Mutating a nanobody against a bacterial phosphotransferase EIIB protein

The target was a bacterial phosphotransferase system EIIB component type 2/3 domain-containing protein, or possibly one domain of it: MFGKKKAKPKQVKREIKEKKKIMLVCGSGMVSSTLVYPMVEEILKEGGYRFEIIKGSFNDVKNNSNIALILTTVSPLPREVVETGIPITVVTALFRGDKEAVKGDIFGKLG

The starting binder was this nanobody, numbered sequentially along its chain: QVQLVESGGALVQPGGSLRLSCAASGFTSDVSVMRWYRQAPGKEREWVAGIGSRSSFSSYEDSVEGRFTISRDDARNTVYLQMNSLKPEDTAVYYCTKEDYYGGLEYSILYWGQGTQVTVSS

In silico complex, binder last:
């Protein structure tokens, strides 16, 4: 017992995915982000996301709004970043090229 | 063993309000982050809101910010999601998660609840 109309309304509107803002925080040496960034892009494209990757430090987290996921090679995590409640995935497995080790957590936390 | 039990899901009209609860039992680490996710029919699951230990900060996905409020009662080990101005696109199964951090924040264990259904329909 749904709508009161005889004909089903036609939904022409295509669902437009919002661009997900993702913060990539690598440890000391920007060389590690150069290695990790392309694999992160591949993972996110494989998951069908529209995304924007912002490279930075943990200090940049509180200066950016609408971060959907933090990806990091830094461990241990800073408590103040964890306490924001923003989802975080540690992606150190990407240093050995193991995309499968992190995909599940990334997709689970992005949706 | 950590257990998460969500409750409060219901059928509501557009523009209505609903409050979800998630009661956690079992051991809790010093740093314990709780979040809400949702999964609409035919869609991927998505993060909705998160709150840190001691209610120090909360964070929201863009489409719910200003309408939803996450809050936490540490004495009852319970997290809430107050949902206002509900829209049909908010229809989903809502899941509570708890992420407990250990080893000085070197690793974590993530727990999922079984979900509670929210339906927004006239």

All structures and binding effects described here were predicted by computation, and none was measured.

Our calculations indicated that G to F at position 104 was about neutral toward complex formation. This glycine in the binder's CDR3 loop only grazed target P76, and the much larger ring did no more, so it apparently found no surface to bury. A salt bridge from binder K43 to target E15 disappeared. The starting design remained the incumbent, the best design so far.

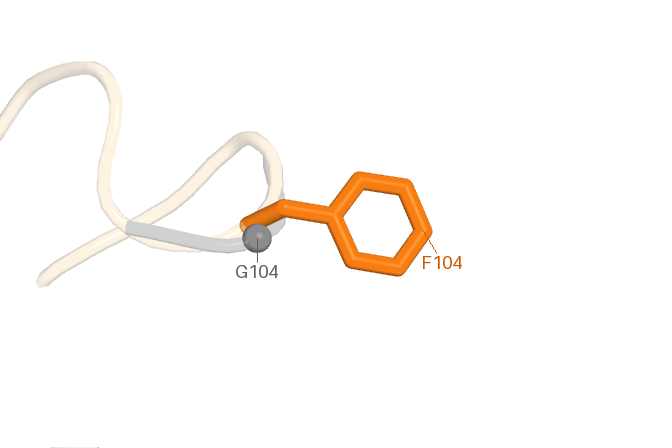
G to F at position 104, with the old side chain gray and the new one orange; target residues, blue in other close-ups, are too distant to be drawn. Only one of the repeated predictions is pictured each time, with dashes for its possible hydrogen bonds; the description keeps to bonds found in a majority of the models.

The binder was next modified by F to N at position 57, in CDR2, and its predicted affinity held roughly steady. The ring had rested against target E83 and T84, which the smaller, polar asparagine hardly reached. The K43 salt bridge and binder E44's contact with target G111 were also lost, suggesting that none of these interactions contributed much.

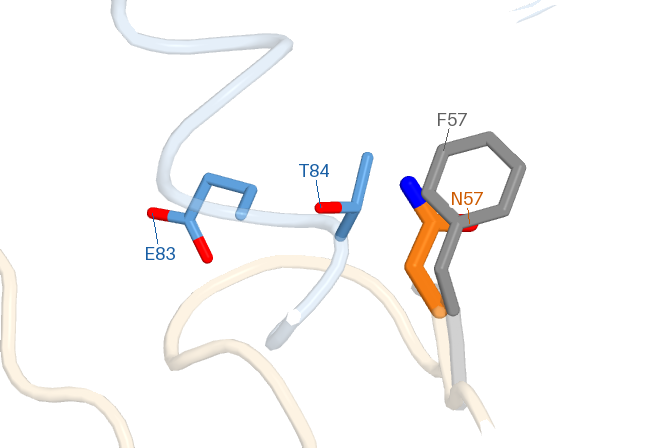
F to N at position 57, beside target E83 and T84.

The modelled affinity of the mutant with F to Y at position 57 probably stayed level with the incumbent's. Tyrosine kept the packing against target E83 but not T84, while binder W47 gained contact with target I86. The binder's K43 and E44 contacts dropped out again. Neither replacement improved on F57, so it stayed.

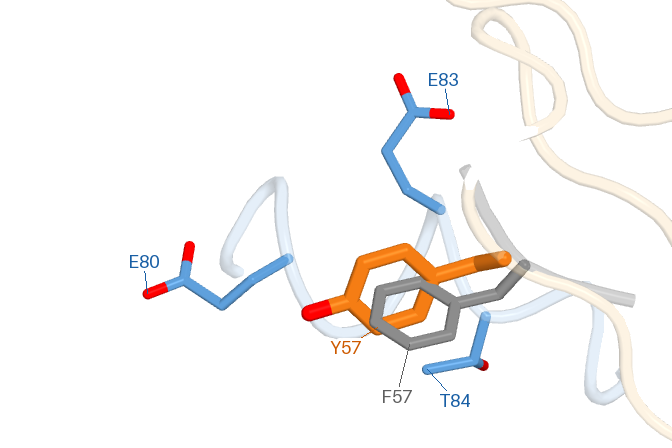
F to Y at position 57, with target E80, E83 and T84.

When S to M at position 56 was introduced, the predicted complex was essentially no different in strength. The CDR2 serine had only brushed target E83, and methionine found no lasting partner, which may be why its hydrophobic length brought no benefit. The binder's K43 salt bridge was again absent.

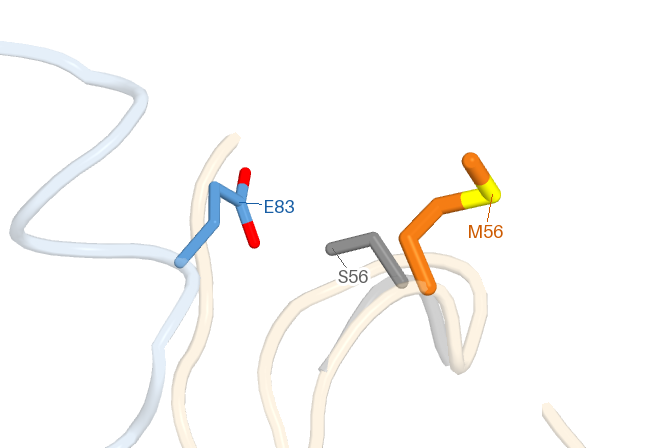
S to M at position 56, near target E83.

Our calculations indicated that G to N at position 52 strongly disfavored complex formation. The backbone of this CDR2 glycine had hydrogen-bonded to the backbone of target E83, whereas the mutant could not be placed reliably on the target. Two main chains approaching so closely may leave little room for a side chain.

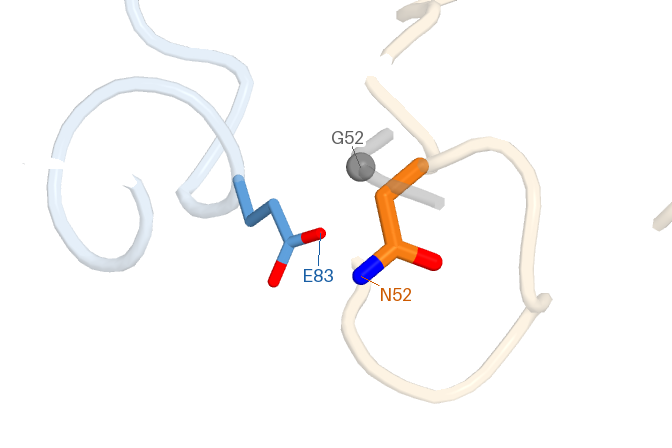
G to N at position 52, beside target E83.

With the binder modified by G to S at position 52, predicted affinity fell. Serine lay against target E83, but the backbone hydrogen bond was gone, as were the bonds from neighboring binder S53 to E83 and binder E44's contact with target G111. Even a small side chain seemed to disturb the loop's fit.

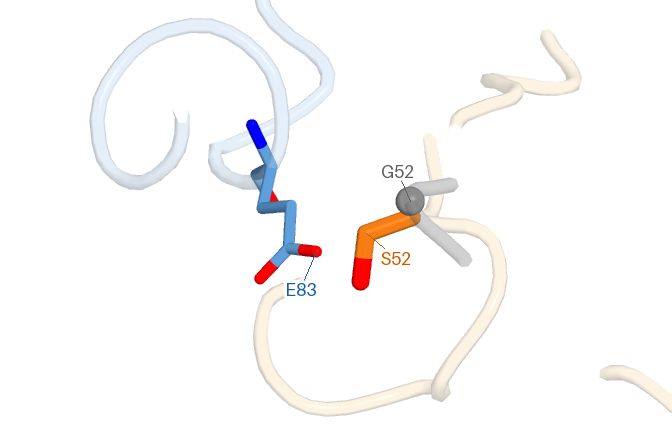
G to S at position 52, beside target E83.

The computed affinity of the mutant with G to H at position 52 probably sank far below the incumbent's. No dependable binding arrangement emerged to replace the backbone pairing with target E83. Serine had cost less than asparagine or histidine, a pattern consistent with a tight space best suited to glycine.

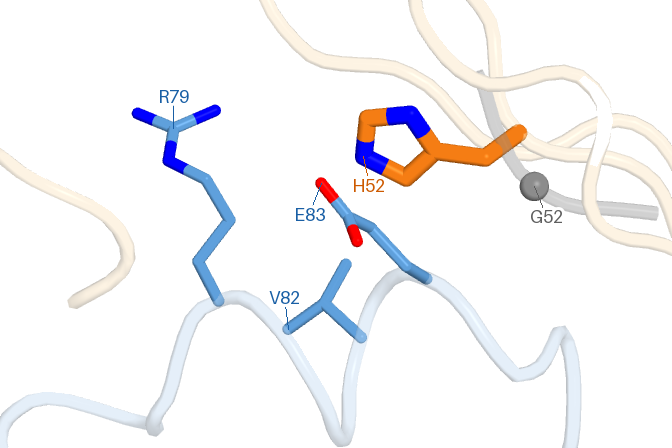
G to H at position 52, with target R79, V82 and E83.

When L to G at position 105 was introduced, the predicted complex was much weaker. This CDR3 leucine had made a main-chain hydrogen bond with target L77 and packed against L77 and R79. The mutant's placement was uncertain. Glycine can still form backbone bonds, so the likelier losses were the nonpolar side chain and its restraint on the loop.

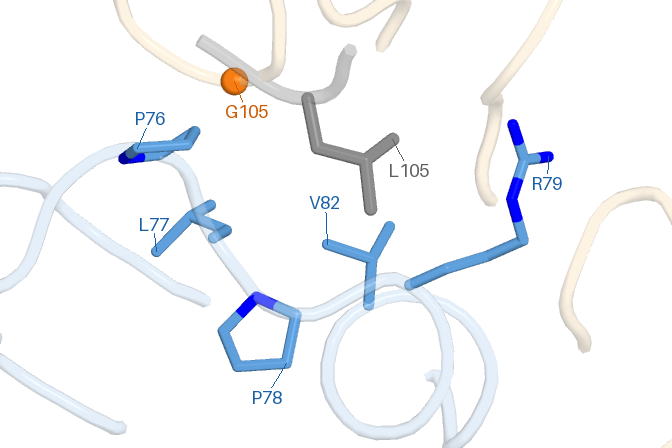
L to G at position 105, with target P76 through R79 and V82.

Our calculations indicated that E to G at position 106 was roughly neutral toward binding. The CDR3 glutamate had leaned on target P76, while glycine merely skimmed S75 and P76, and the binder's K43 salt bridge was lost. Unlike the adjacent leucine, this side chain appeared dispensable, but with no gain the mutation was not kept.

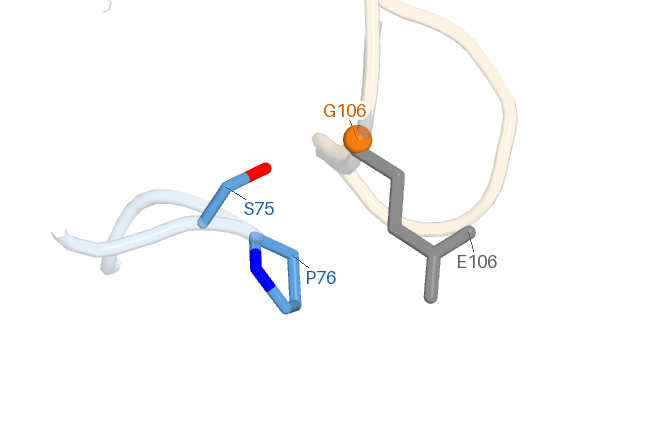
E to G at position 106, near target S75 and P76.

The binder was then modified by V to I at position 31, in CDR1, and its expected affinity held about steady. Both branched side chains sat against target R79, so the extra carbon apparently added little. The binder's K43 and E44 contacts fell away, and the starting design was still the incumbent.

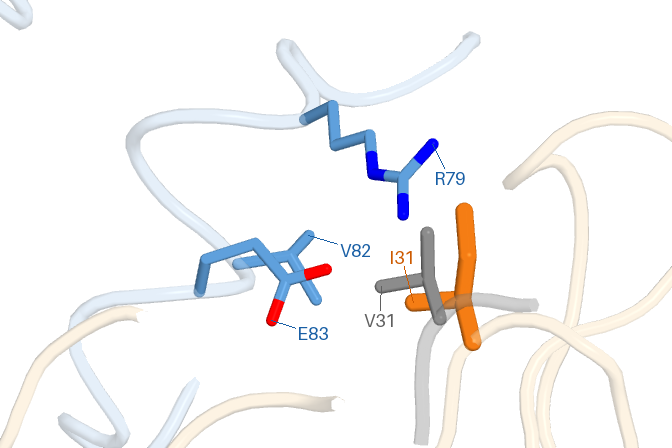
V to I at position 31, with target R79, V82 and E83.

The predicted affinity of the mutant with S to H at position 53 probably dropped far below the incumbent's. The CDR2 serine had hydrogen-bonded to target E83 through both backbone and side chain. Histidine retained only the backbone bond, and binder V31 lost contact with target R79. A short hydroxyl plausibly met this glutamate at a geometry the bulky ring could not match.

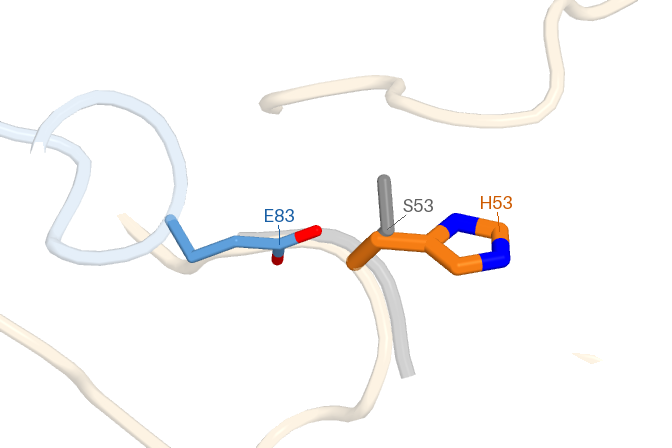
S to H at position 53, beside target E83.

When Y to R at position 101 was introduced, the modelled complex was far weaker. The CDR3 tyrosine had covered target L77 and V82, and the mutant had no convincing bound position. Replacing an aromatic ring with a flexible, charged side chain likely suited this hydrophobic patch poorly.

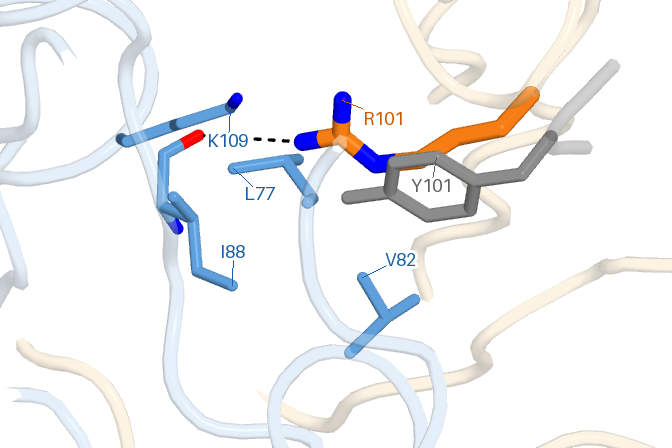
Y to R at position 101, with target L77, V82, I88 and K109.

Our calculations indicated that G to H at position 50 favored complex formation, and this mutant became the incumbent. The CDR2 glycine had scarcely reached target T84 and G85, whereas histidine hydrogen-bonded to the T84 backbone and packed against G85.

The binder also shifted on the target. Its E99 gained a hydrogen bond to the backbone of target I88, its L105 met target V82, and its E106 backbone bonded to target S75. In exchange, binder V31 left target R79, and binder V33 left target V82 and G85. The benefit may have come from filling a gap, from reseating CDR3, or both.

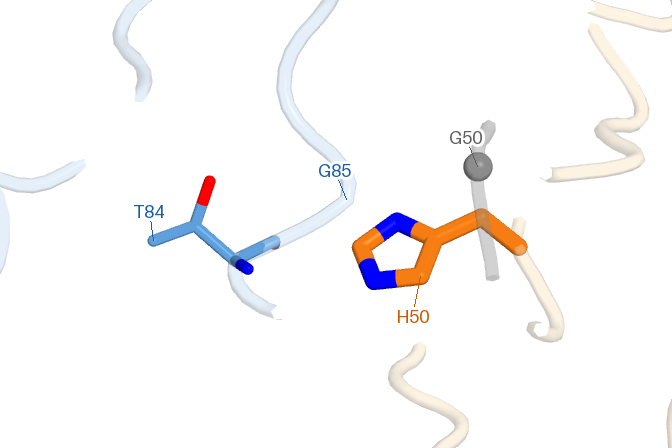
G to H at position 50, beside target T84 and G85.

The binder carrying H50 was modified by Y to F at position 101, and its predicted affinity rose, making the double mutant the incumbent. Both rings packed against target L77, V82 and I88, so the contacts did not explain the gain. One possibility, consistent with the arginine result, is that this nonpolar patch disfavors polar groups, even a hydroxyl.

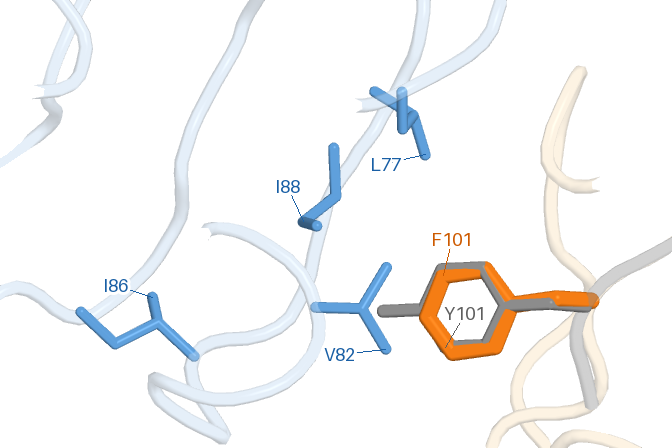
Y to F at position 101, with target L77, V82, I86 and I88.

On this new background, the computed affinity of the mutant with L to G at position 105 probably sank far below the incumbent's. Leucine now lay against target R79 and V82 while keeping its backbone bond to L77. Without it the binder again could not be positioned with confidence, suggesting that H50 and F101 did not make it redundant.

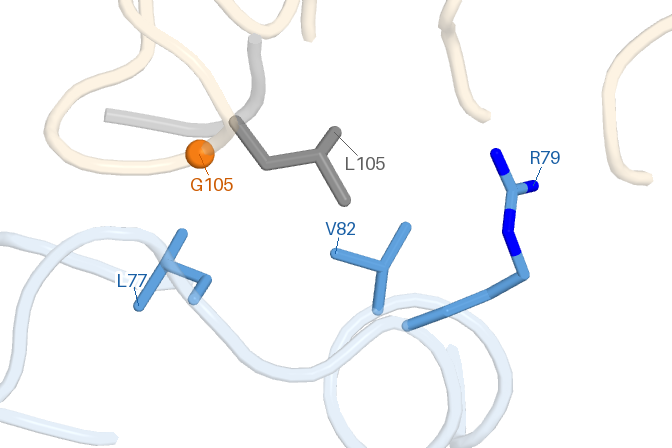
L to G at position 105, laid onto the earlier design's pose, with target L77, R79 and V82.

When R to Q at position 35 was introduced, the predicted complex was much weaker. This CDR1 arginine had hydrogen-bonded to the backbone of target G85 and rested on P87. Glutamine, shorter and uncharged, may have been unable to do the same, although the mutant's structure was too uncertain to tell.

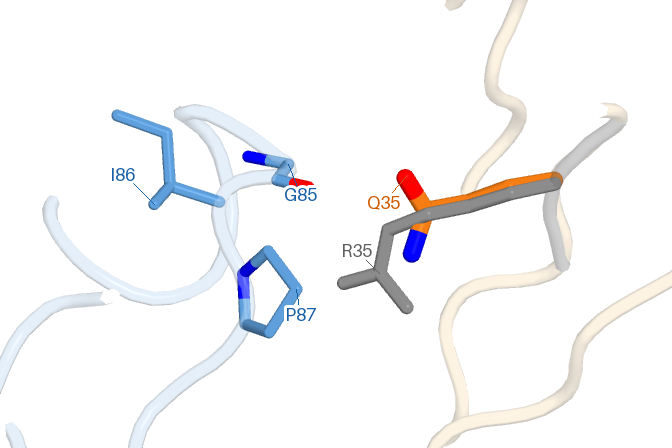
R to Q at position 35, laid onto the earlier design's pose, with target G85, I86 and P87.

Our calculations indicated that L to R at position 110 strongly disfavored binding. The CDR3 leucine had nestled against target P87 and K109, and no reliable complex emerged with arginine. The mutation presumably traded nonpolar packing for a positive charge beside a positive lysine.

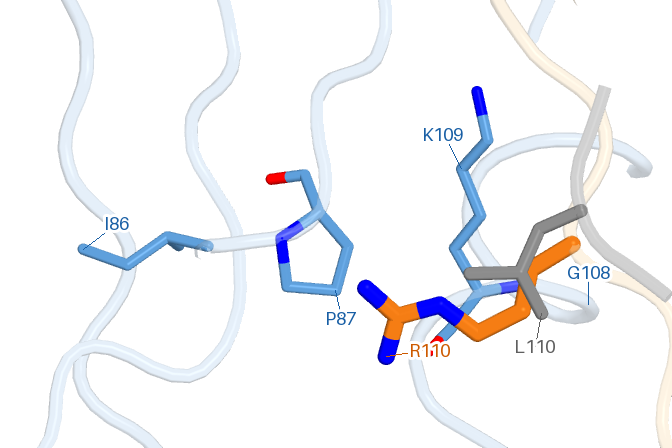
L to R at position 110, laid onto the earlier design's pose, with target I86, P87, G108 and K109.

With the binder modified by S to F at position 108, predicted affinity fell sharply. This CDR3 serine had hydrogen-bonded to the backbone of target I88, and to target K109 through both its own backbone and its side chain. The mutant's binding geometry was unresolved, but phenylalanine lacks the hydroxyl and was probably too large for the site.

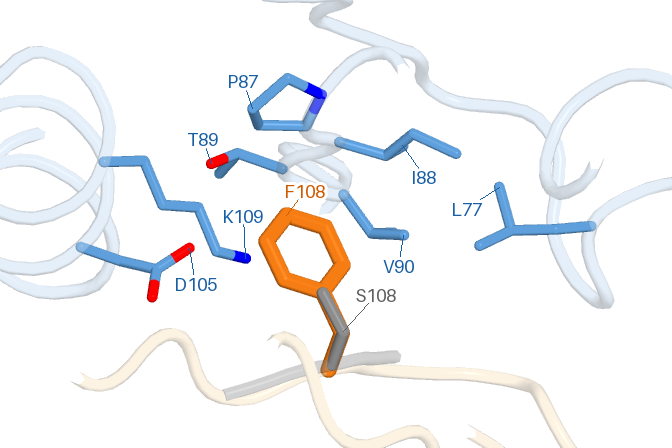
S to F at position 108, laid onto the earlier design's pose, with target residues including L77, I88 and K109.

The modelled affinity of the mutant with S to Y at position 108 probably sank far below the incumbent's. It too lacked a trustworthy placement. Tyrosine carries a hydroxyl, but at the far end of a ring, so serine's bonds to target I88 and K109 seemed to depend on its small size as well as its polarity.

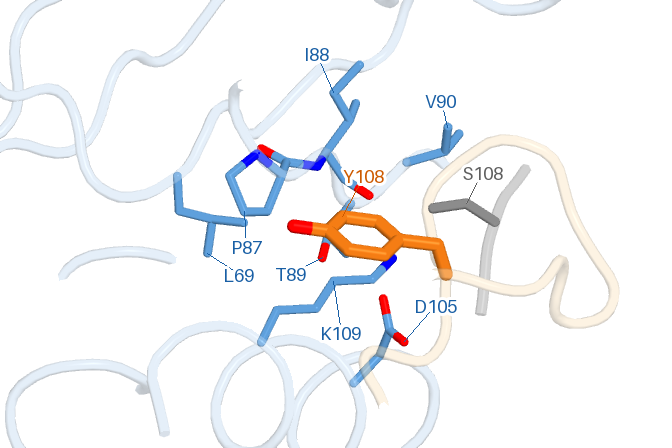
S to Y at position 108, laid onto the earlier design's pose, with target residues including I88, V90 and K109.

The best design overall combined G to H at position 50 with Y to F at position 101. Its interface was modelled with confidence, and it was predicted to bind far better than the start: QVQLVESGGALVQPGGSLRLSCAASGFTSDVSVMRWYRQAPGKEREWVAHIGSRSSFSSYEDSVEGRFTISRDDARNTVYLQMNSLKPEDTAVYYCTKEDFYGGLEYSILYWGQGTQVTVSS

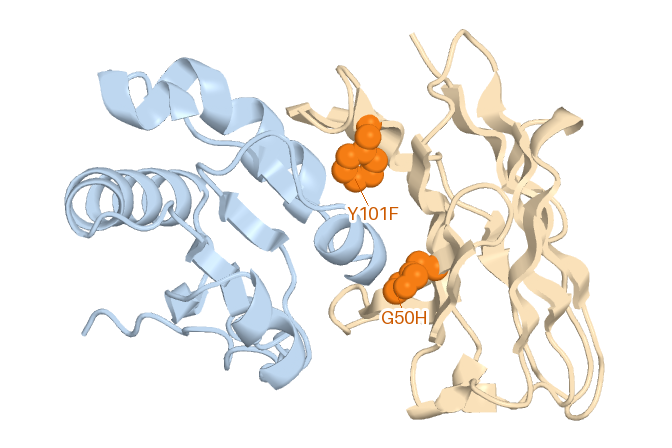
The whole final complex, with the target pale blue, the binder pale orange and the side chains that differ from the start as orange spheres.

Taken together, the predictions favored a binder that covered the target's nonpolar surface and hydrogen-bonded to the backbone beside it. In the binder's CDR3, that meant a nonpolar aromatic ring at 101 against target L77, V82 and I88, leucine at 105 against target R79 and V82, and leucine at 110 against target P87 and K109. On the polar side, the binder's long R35 reached the target backbone at G85, while its small S108 and its E99, which was never varied, reached it at I88. Histidine at 50, against target G85, was preferred to glycine.

The predictions also favored keeping binder G52 and S53 small, although they were tested only in the starting design and their bonds to target E83 were not among the final contacts. The mutations tried at binder positions 31, 56, 57, 104 and 106 made little difference, and the salt bridge to target E15 seemed expendable. The changes to avoid were added bulk at 52, 53 or 108, arginine at 101 or 110, glutamine at 35, and loss of the side chain at 105.